The nanobody covers a surface of a YdhG-like domain-containing protein that is built mostly from strands and loops, with a smaller contribution from helices. Aromatic side chains mingle there with polar groups and glycines. All structures and outcomes described here are computed, and none rests on a measured affinity.

Target sequence: MEGNKQVFRSIDEYILQFSPAVQEKLNGLRKLIKESAPDAEEKISWQMPTFVFHGNLVHFAAHKKHIGFYPGASGIDAFKDKLSQYKGSKGAVQFPLDEPLPDELIKEIVRFRVAENKTEAEKKLKKKK

Starting nanobody (VHH): DVQLVESGGGLVQPGGSLRLSCAASGDNPFIVSRGWYRQAPGKQRELVATIINEVLPLYADSVKGRFTISRDNAKNTVYLQMNSLRPEDTAVYYCNAAALGADLDASEYWGQGTLVTVSS

In silico complex, binder last:
Amino acid sequence: MEGNKQVFRSIDEYILQFSPAVQEKLNGLRKLIKESAPDAEEKISWQMPTFVFHGNLVHFAAHKKHIGFYPGASGIDAFKDKLSQYKGSKGAVQFPLDEPLPDELIKEIVRFRVAENKTEAEKKLKKKK
Amino acid sequence: DVQLVESGGGLVQPGGSLRLSCAASGDNPFIVSRGWYRQAPGKQRELVATIINEVLPLYADSVKGRFTISRDNAKNTVYLQMNSLRPEDTAVYYCNAAALGADLDASEYWGQGTLVTVSS
């Protein structure tokens, strides 16, 4: 059901729905993720920008006053001290639109998730062989 | 776990209006979209309208200008205002919600469906 049909075909199409200021923030986040996960593929899942590397890596989306960043529970937990200044939940964190993105922190989180997904993929290959 | 209950379906003449309601209840950690799908007899279920992350309403081309999706946060309810109804709008309408889990797997939740019949 989730991926049966998406309204947007690309992250570019999604970003174009927002104001120029929001587009700049979304493109900034997208760039940070791409730099930190160069082998990840872009797609749209549940109408949200998604990066995939051996499974779902991260999602992000615009809200009214923040960007939602969804690195999953492990990503939030591993960086909980550095994320304590932001609103969030078990699998997500909010970055206010009126503040600069925490570039280095985002890169750290994405690299952590890349390593985590790679490890899980290697475990599956060993069981297969 | 999220439960969705639709209401507001019925029989209406062409050109008429109906408002569908979808009340949500239960555990709802992270809804990323809420919307409406419909399924006519012998057809595949298709998207009608959705609100993405509480801010971005999207519509199928077949309903643009006639249908409006909206929400009431206090009642945890999403509405579909359907105007200028046509016989081709006859279908069972399902409300839908998608929620991301903490592990980035999504769960979709569906209502039971409410029948809308547009006929003379």
């Amino acid at each position: 059901m989730e991926g049966n049909k998406q309204v947007f075909r690309s992250i570019d199409e999604y970003i174009l729905q927002f104001s120029p200021a929001v587009q700049e923030k979304l493109n900034g986040l997208r760039k940070l993720i791409k730099e930190s996960a160069p082998d990840a593929e872009e797609k749209i899942s549940w109408q949200m920008p998604t990066f995939v590397f051996h499974g779902n890596l991260v999602h992000f989306a615009a809200h009214k006053k923040h960007i939602g960043f969804y690195p999953g529970a492990s990503g939030i937990d591993a960086f909980k001290d550095k994320l304590s200044q932001y609103k969030g939940s078990k699998g997500a964190v909010q970055f206010p639109l009126d503040e600069p993105l925490p570039d280095e922190l985002i890169k750290e989180i994405v690299r952590f998730r890349v390593a985590e997904n790679k490890t899980e993929a290697e475990k599956k290959l060993k069981k297969k062989k | 776990d999220v439960q969705l209950v639709e209401s507001g379906g019925g029989l209406v003449q062409p050109g008429g209006s109906l408002r569908l309601s979808c009340a949500a209840s239960g555990d709802n950690p992270f809804i990323v979209s809420r919307g409406w799908y419909r399924q006519a007899p012998g057809k595949q279920r298709e998207l009608v309208a959705t609100i993405i992350n509480e801010v971005l309403p999207l519509y199928a081309d077949s309903v643009k200008g006639r249908f409006t999706i909206s929400r009431d946060n206090a009642k945890n309810t999403v509405y579909l205002q359907m105007n200028s109804l046509r016989p081709e709008d006859t279908a069972v309408y399902y409300c839908n919600a998608a929620a991301l889990g903490a592990d980035l797997d999504a769960s979709e939740y569906w209502g039971q469906g409410t029948l809308v019949t547009v006929s003379s």

Numbering is sequential along each chain and follows no antibody scheme. At the start, the binder's CDR2 lies against target residues including Val7, Phe8, Gln47 and His63. CDR3 reaches Trp46, His59 and the target segment from Tyr70 to Ala73, while CDR1 meets Met48 and Tyr70. Each candidate makes its swaps in the running best, initially this starting nanobody.

## Candidate 1: N53D/L56I

With N53D/L56I in CDR2, predicted binding is greatly reduced, and the starting design is retained. Binder Asn53 originally hydrogen-bonds to target His63, while Leu56 rests against target Phe8, Gln17 and Phe18. The variant cannot be placed reliably on the target, so its contacts are unknown. Either the new charge or the altered branching could be responsible.

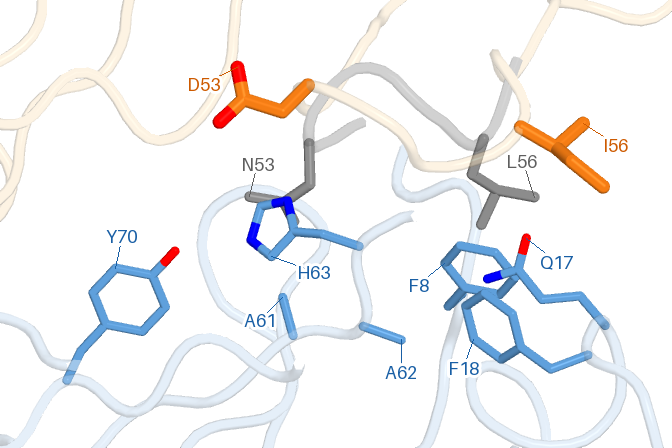
N53D/L56I near target Phe8, Gln17, Phe18 and His63, with old side chains in gray, new ones in orange and target residues in blue. Only one of the repeated predictions is pictured each time, with dashes for its possible hydrogen bonds; the discussion ignores those that don't recur across predictions.

## Candidate 2: A106F/E108Q

The CDR3 pair A106F/E108Q is predicted to strengthen binding and becomes the running best. Where alanine touches only target Trp46, Phe106 also reaches Ser45, Met48 and His59. Binder residue 108 leaves target Met1 and the Glu2 backbone for Trp46, and binder Asn53 loses its hydrogen bond to target His63. The ring's broader packing plausibly helps, although this comparison cannot separate the swaps.

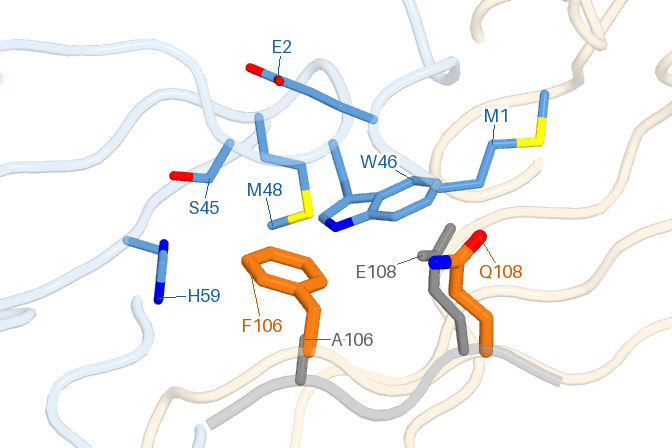
A106F/E108Q with target Met1, Glu2, Ser45, Trp46, Met48 and His59.

## Candidate 3: L104F

L104F, in CDR3, scores below the running best and is dropped. Leucine nestles among target Asn56, Leu57, His59, Tyr70, Pro71 and Gly72, with its backbone hydrogen-bonded to Asn56 and His59. Phenylalanine reaches target Arg113 but gives up those bonds, along with Leu57 and Tyr70. Binder Asn53 regains its bond to target His63, apparently too little to compensate for a ring that may not fit where leucine sits.

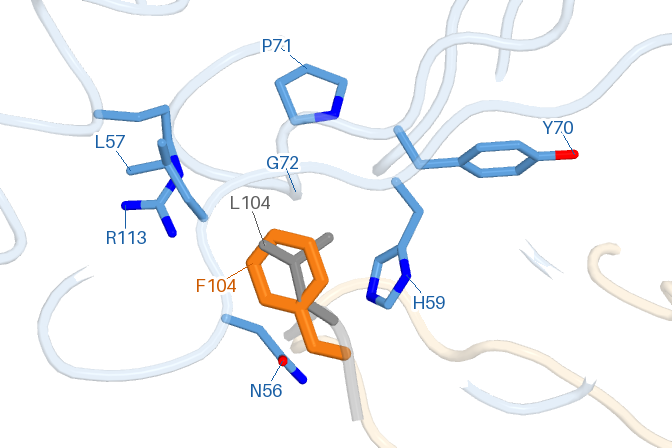
L104F among target Asn56, Leu57, His59, Tyr70 and Arg113.

## Candidate 4: L58D/A102P

Combining CDR2 and CDR3 swaps in L58D/A102P brings a predicted loss, and neither is kept. Like alanine, Pro102 touches target Lys90 and forms a backbone hydrogen bond with Ala73. Asp58, however, abandons target Val7, Phe8 and Gln47 and only grazes Asn4. The binder shifts, its CDR1 gaining contacts as CDR2 loses packing against target His63 and Lys64. A carboxylate probably suits the nonpolar patch poorly, but proline may also contribute.

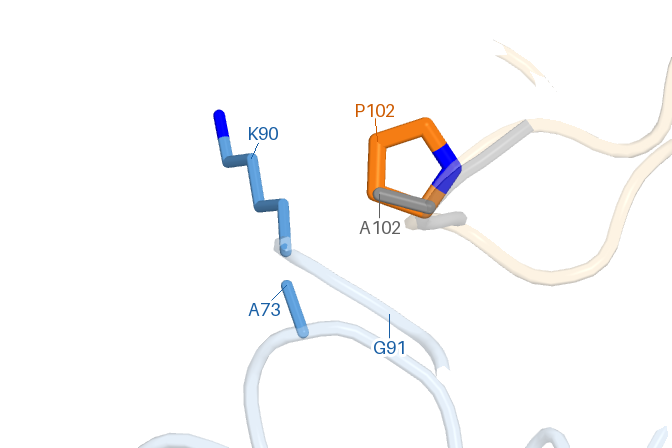
A102P beside target Ala73, Lys90 and Gly91.

## Candidate 5: L58Y

Predicted binding is essentially unchanged by L58Y, so leucine stays. Of leucine's target partners, Val7, Phe8 and Gln47, tyrosine retains only Val7. Meanwhile, binder Ile52 meets target Phe8, and binder Tyr37 and Trp110 reach target Gly3. These additions may offset the packing lost locally.

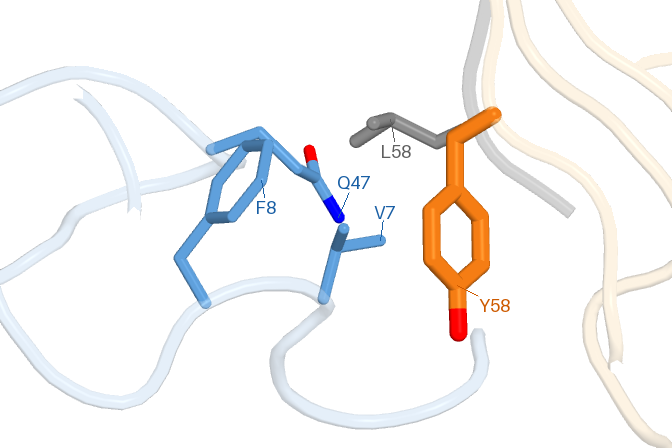
L58Y with target Val7, Phe8 and Gln47.

## Candidate 6: F106L

F106L is predicted to destabilize the complex and is set aside. The smaller side chain holds on to target Trp46 but no longer reaches Ser45, Met48 or His59. Although CDR1 picks up contacts, binder Leu104 loses target Leu57 and its backbone bond to His59. This isolated swap suggests that the phenyl ring both covers its own patch and supports the neighbouring part of CDR3.

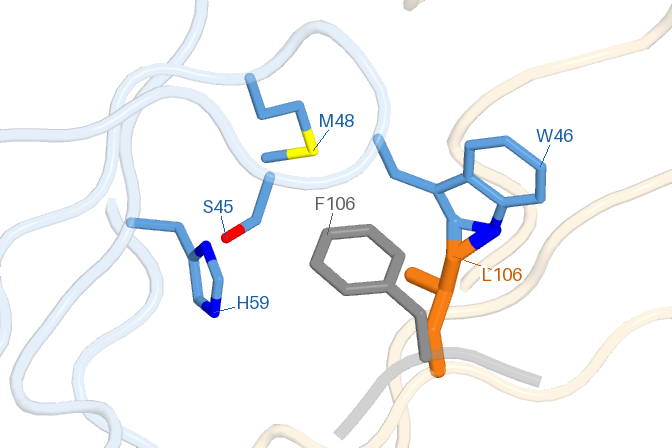
F106L against target Ser45, Trp46, Met48 and His59.

## Candidate 7: L104Y

A large predicted loss follows L104Y, leaving the running best as it is. Tyrosine hydrogen-bonds to target Ser74, Arg113 and the Pro71 backbone, yet loses all of leucine's contact with Asn56, Leu57, His59 and Tyr70. Both aromatic replacements thus reach Arg113 and forfeit the original backbone bonds. New polar contacts seem a poor substitute for leucine's close fit.

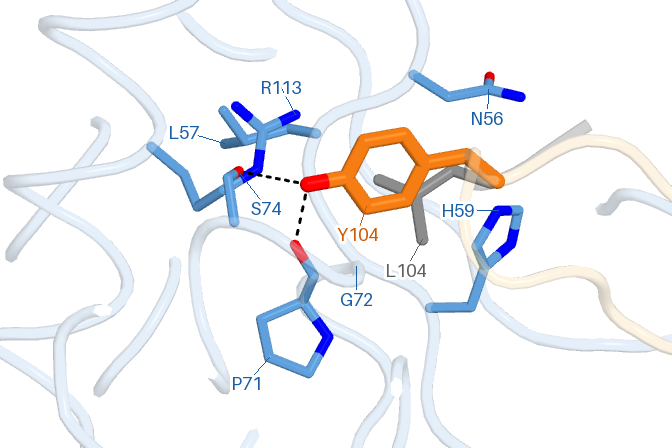
L104Y with target Asn56, His59, Pro71, Ser74 and Arg113.

## Candidate 8: N53F/L100S

N53F/L100S scores far below the running best and is discarded. Beforehand, Asn53 in CDR2 lies against target His63, and Leu100 in CDR3 against target His59 and Tyr70. No dependable arrangement emerges for the variant. Phenylalanine might crowd its site, and serine might leave the target rings uncovered, but neither explanation can be checked against new contacts.

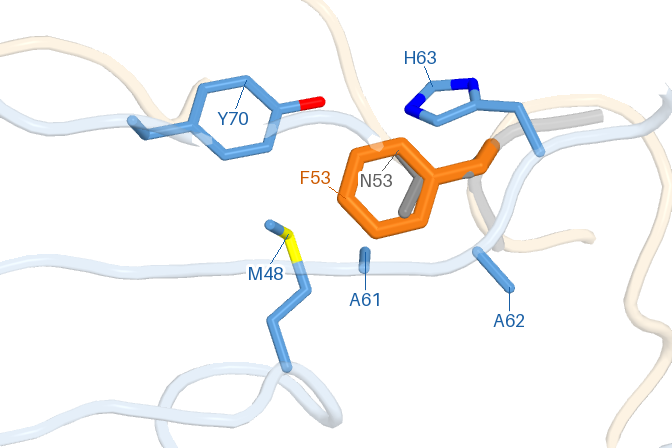
N53F, laid onto the earlier design's pose, near target Met48, Ala61, Ala62, His63 and Tyr70.

## Candidate 9: L56N

The CDR2 swap L56N is predicted to weaken binding and is not adopted. Leucine contacts target Phe8 and Gln17, whereas asparagine merely brushes Gln17, though binder Val55 now reaches target Phe18. Since the old and new side chains are similar in size, the likely cost is placing a polar amide against a largely aromatic surface.

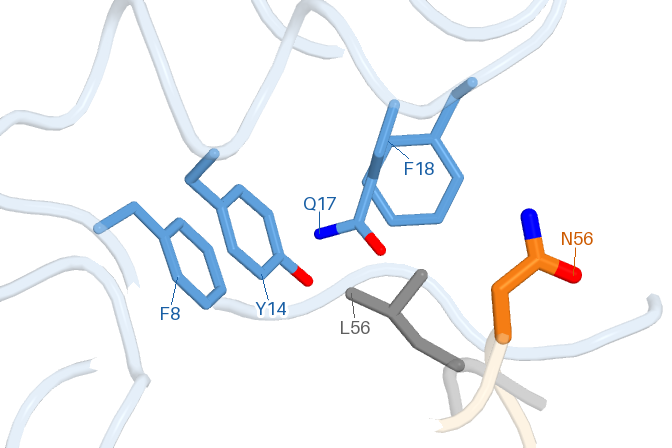
L56N beside target Phe8, Tyr14, Gln17 and Phe18.

## Candidate 10: L58Y/Q108I

L58Y/Q108I scores about level with the running best and does not replace it. Tyr58 again keeps only target Val7, with binder Ile52 taking up Phe8. Ile108 rests on target Trp46 just as glutamine does, suggesting that this contact needs no amide. Elsewhere, binder Leu100 gains target Met48, and binder Arg45 loses target Met1.

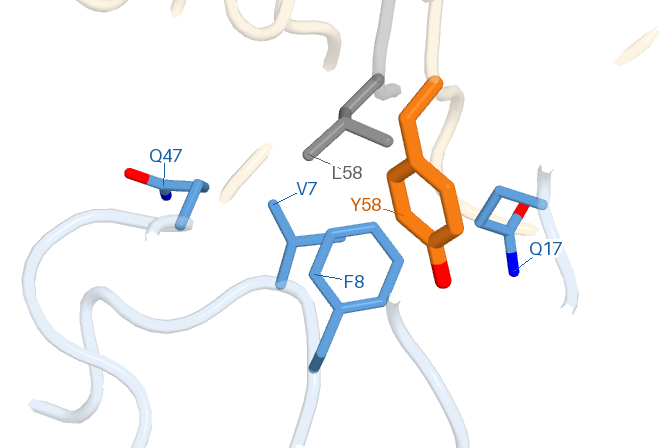
L58Y near target Val7, Phe8, Gln17 and Gln47.

## Candidate 11: L100H

Predicted binding is sharply reduced by L100H, and leucine remains. Histidine keeps target Tyr70 but exchanges His59 for Gly91. The disturbance extends along CDR3: binder Leu104 loses its backbone bond to target His59, and Phe106 parts from target Ser45. A flat, polar ring appears unable to supply the aliphatic packing that seats this loop.

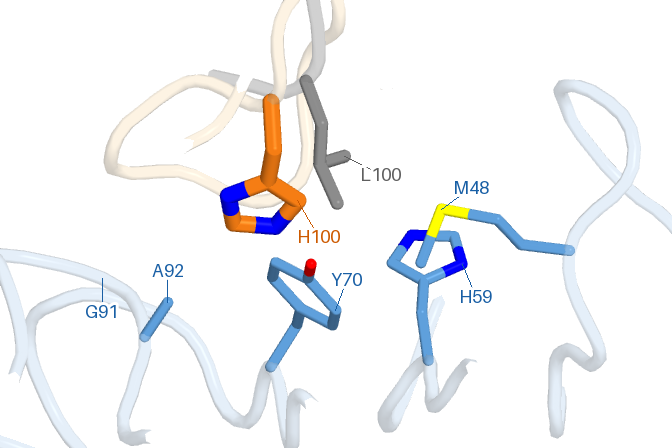
L100H among target Met48, His59, Tyr70, Gly91 and Ala92.

## Candidate 12: A98V

A98V, in CDR3, yields a predicted gain and is carried forward. Both alanine and valine touch target Trp46, so the contact partners alone do not explain the difference. Valine's additional methyl groups may cover the indole more fully, or its branching may steady the loop.

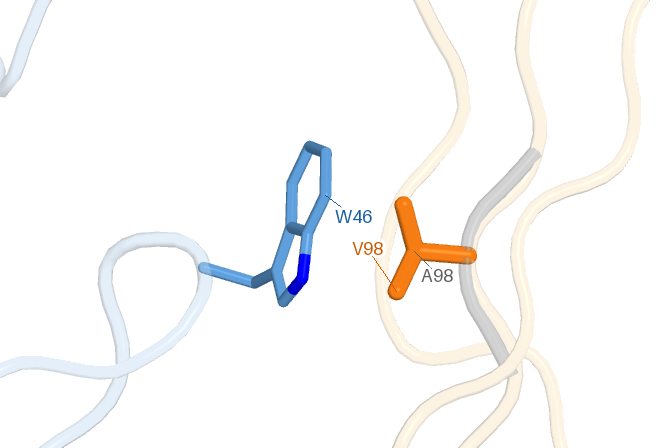
A98V next to target Trp46.

## Candidate 13: E54D/L58I

The CDR2 pair E54D/L58I leaves predicted binding about the same and is not retained. Neither acidic residue at binder position 54 makes a persistent target contact. Ile58 preserves leucine's packing against target Val7, Phe8 and Gln47, consistent with a patch that accepts either aliphatic shape.

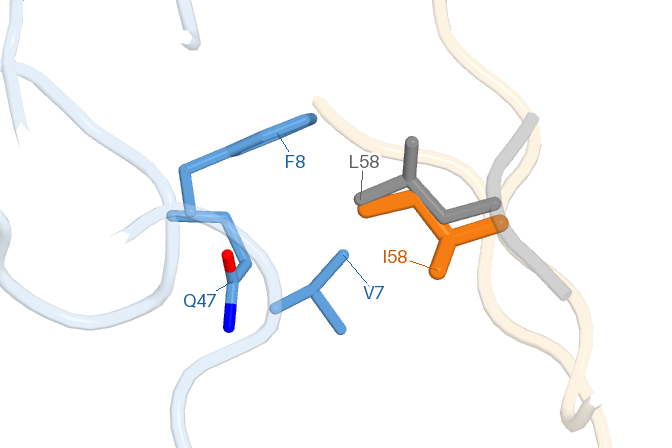
L58I with target Val7, Phe8 and Gln47.

## Candidate 14: F30G/L58I

With F30G/L58I, predicted binding is improved, and both swaps enter the running best. In CDR1, Phe30 touches target Tyr70, whereas glycine has no lasting contact. Ile58 again keeps target Val7, Phe8 and Gln47. The contacts offer no clear explanation. Removing the ring might relieve crowding or let CDR1 relax, but neither swap is tested alone.

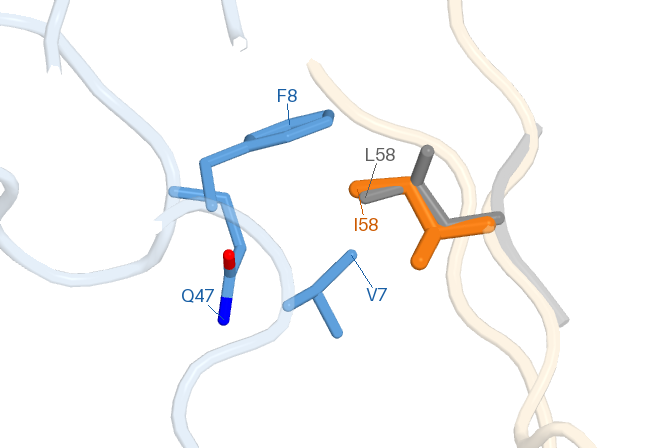
L58I against target Val7, Phe8 and Gln47.

## Candidate 15: I52V/F106I

I52V/F106I is predicted to weaken binding and is rejected. Val52 maintains isoleucine's contact with target Gln47, but Ile106 keeps only target Trp46, losing Ser45 and His59. Binder Leu104 also loses target Leu57 and its backbone bonds to Asn56 and His59. The resemblance to F106L points toward the missing ring, without excluding an effect of Val52.

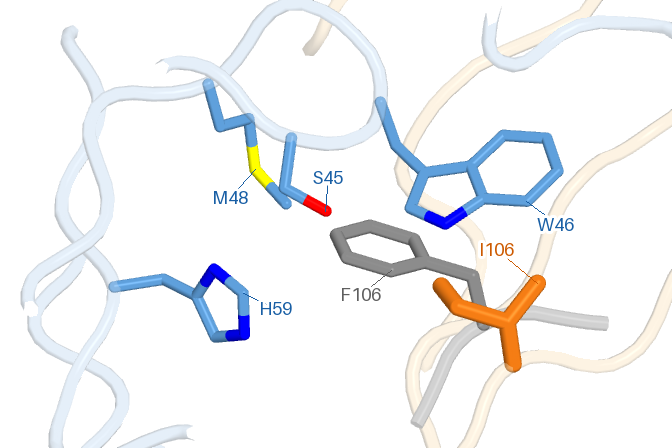
F106I with target Ser45, Trp46, Met48 and His59.

## The resulting interface

The overall best is candidate 14, which carries F30G/L58I/A98V/A106F/E108Q. Its predicted binding is greatly improved over the start, and its interface is modelled with confidence.

Final sequence: DVQLVESGGGLVQPGGSLRLSCAASGDNPGIVSRGWYRQAPGKQRELVATIINEVLPIYADSVKGRFTISRDNAKNTVYLQMNSLRPEDTAVYYCNAVALGADLDFSQYWGQGTLVTVSS

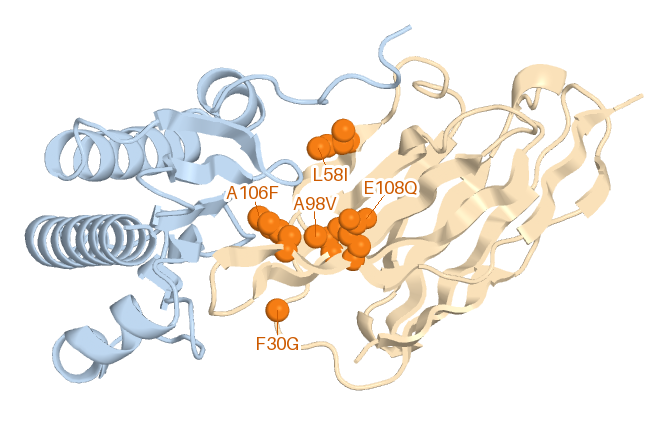
The whole final complex, with the target in pale blue, the binder in pale orange and side chains that differ from the start as orange spheres.

The predictions favor a CDR3 whose nonpolar side chains closely fit the target surface around Trp46, His59 and Tyr70. On the binder, this means valine over alanine at 98, phenylalanine over smaller aliphatic residues at 106, and leucine at both 100 and 104. Backbone hydrogen bonds accompany this packing, joining binder Leu104 to target Asn56 and His59, and binder Ala102 to target Ala73.

In CDR2, the predictions favor leucine at 56, against target Phe8, Tyr14 and Phe18, and an uncharged, largely hydrophobic residue at 58, where leucine, isoleucine and tyrosine all appear acceptable. Binder positions 54 and 108 seem to tolerate the alternatives tried, and position 30 needs no ring.

The clearest choices to avoid in the binder are aromatic residues at 104, histidine at 100, asparagine at 56 and removal of the ring at 106. Aspartate at 53 or 58 is also suspect, though each is seen only alongside another swap. Overall, the predictions favor added hydrophobic bulk where it leaves the backbone bonds of CDR3 intact.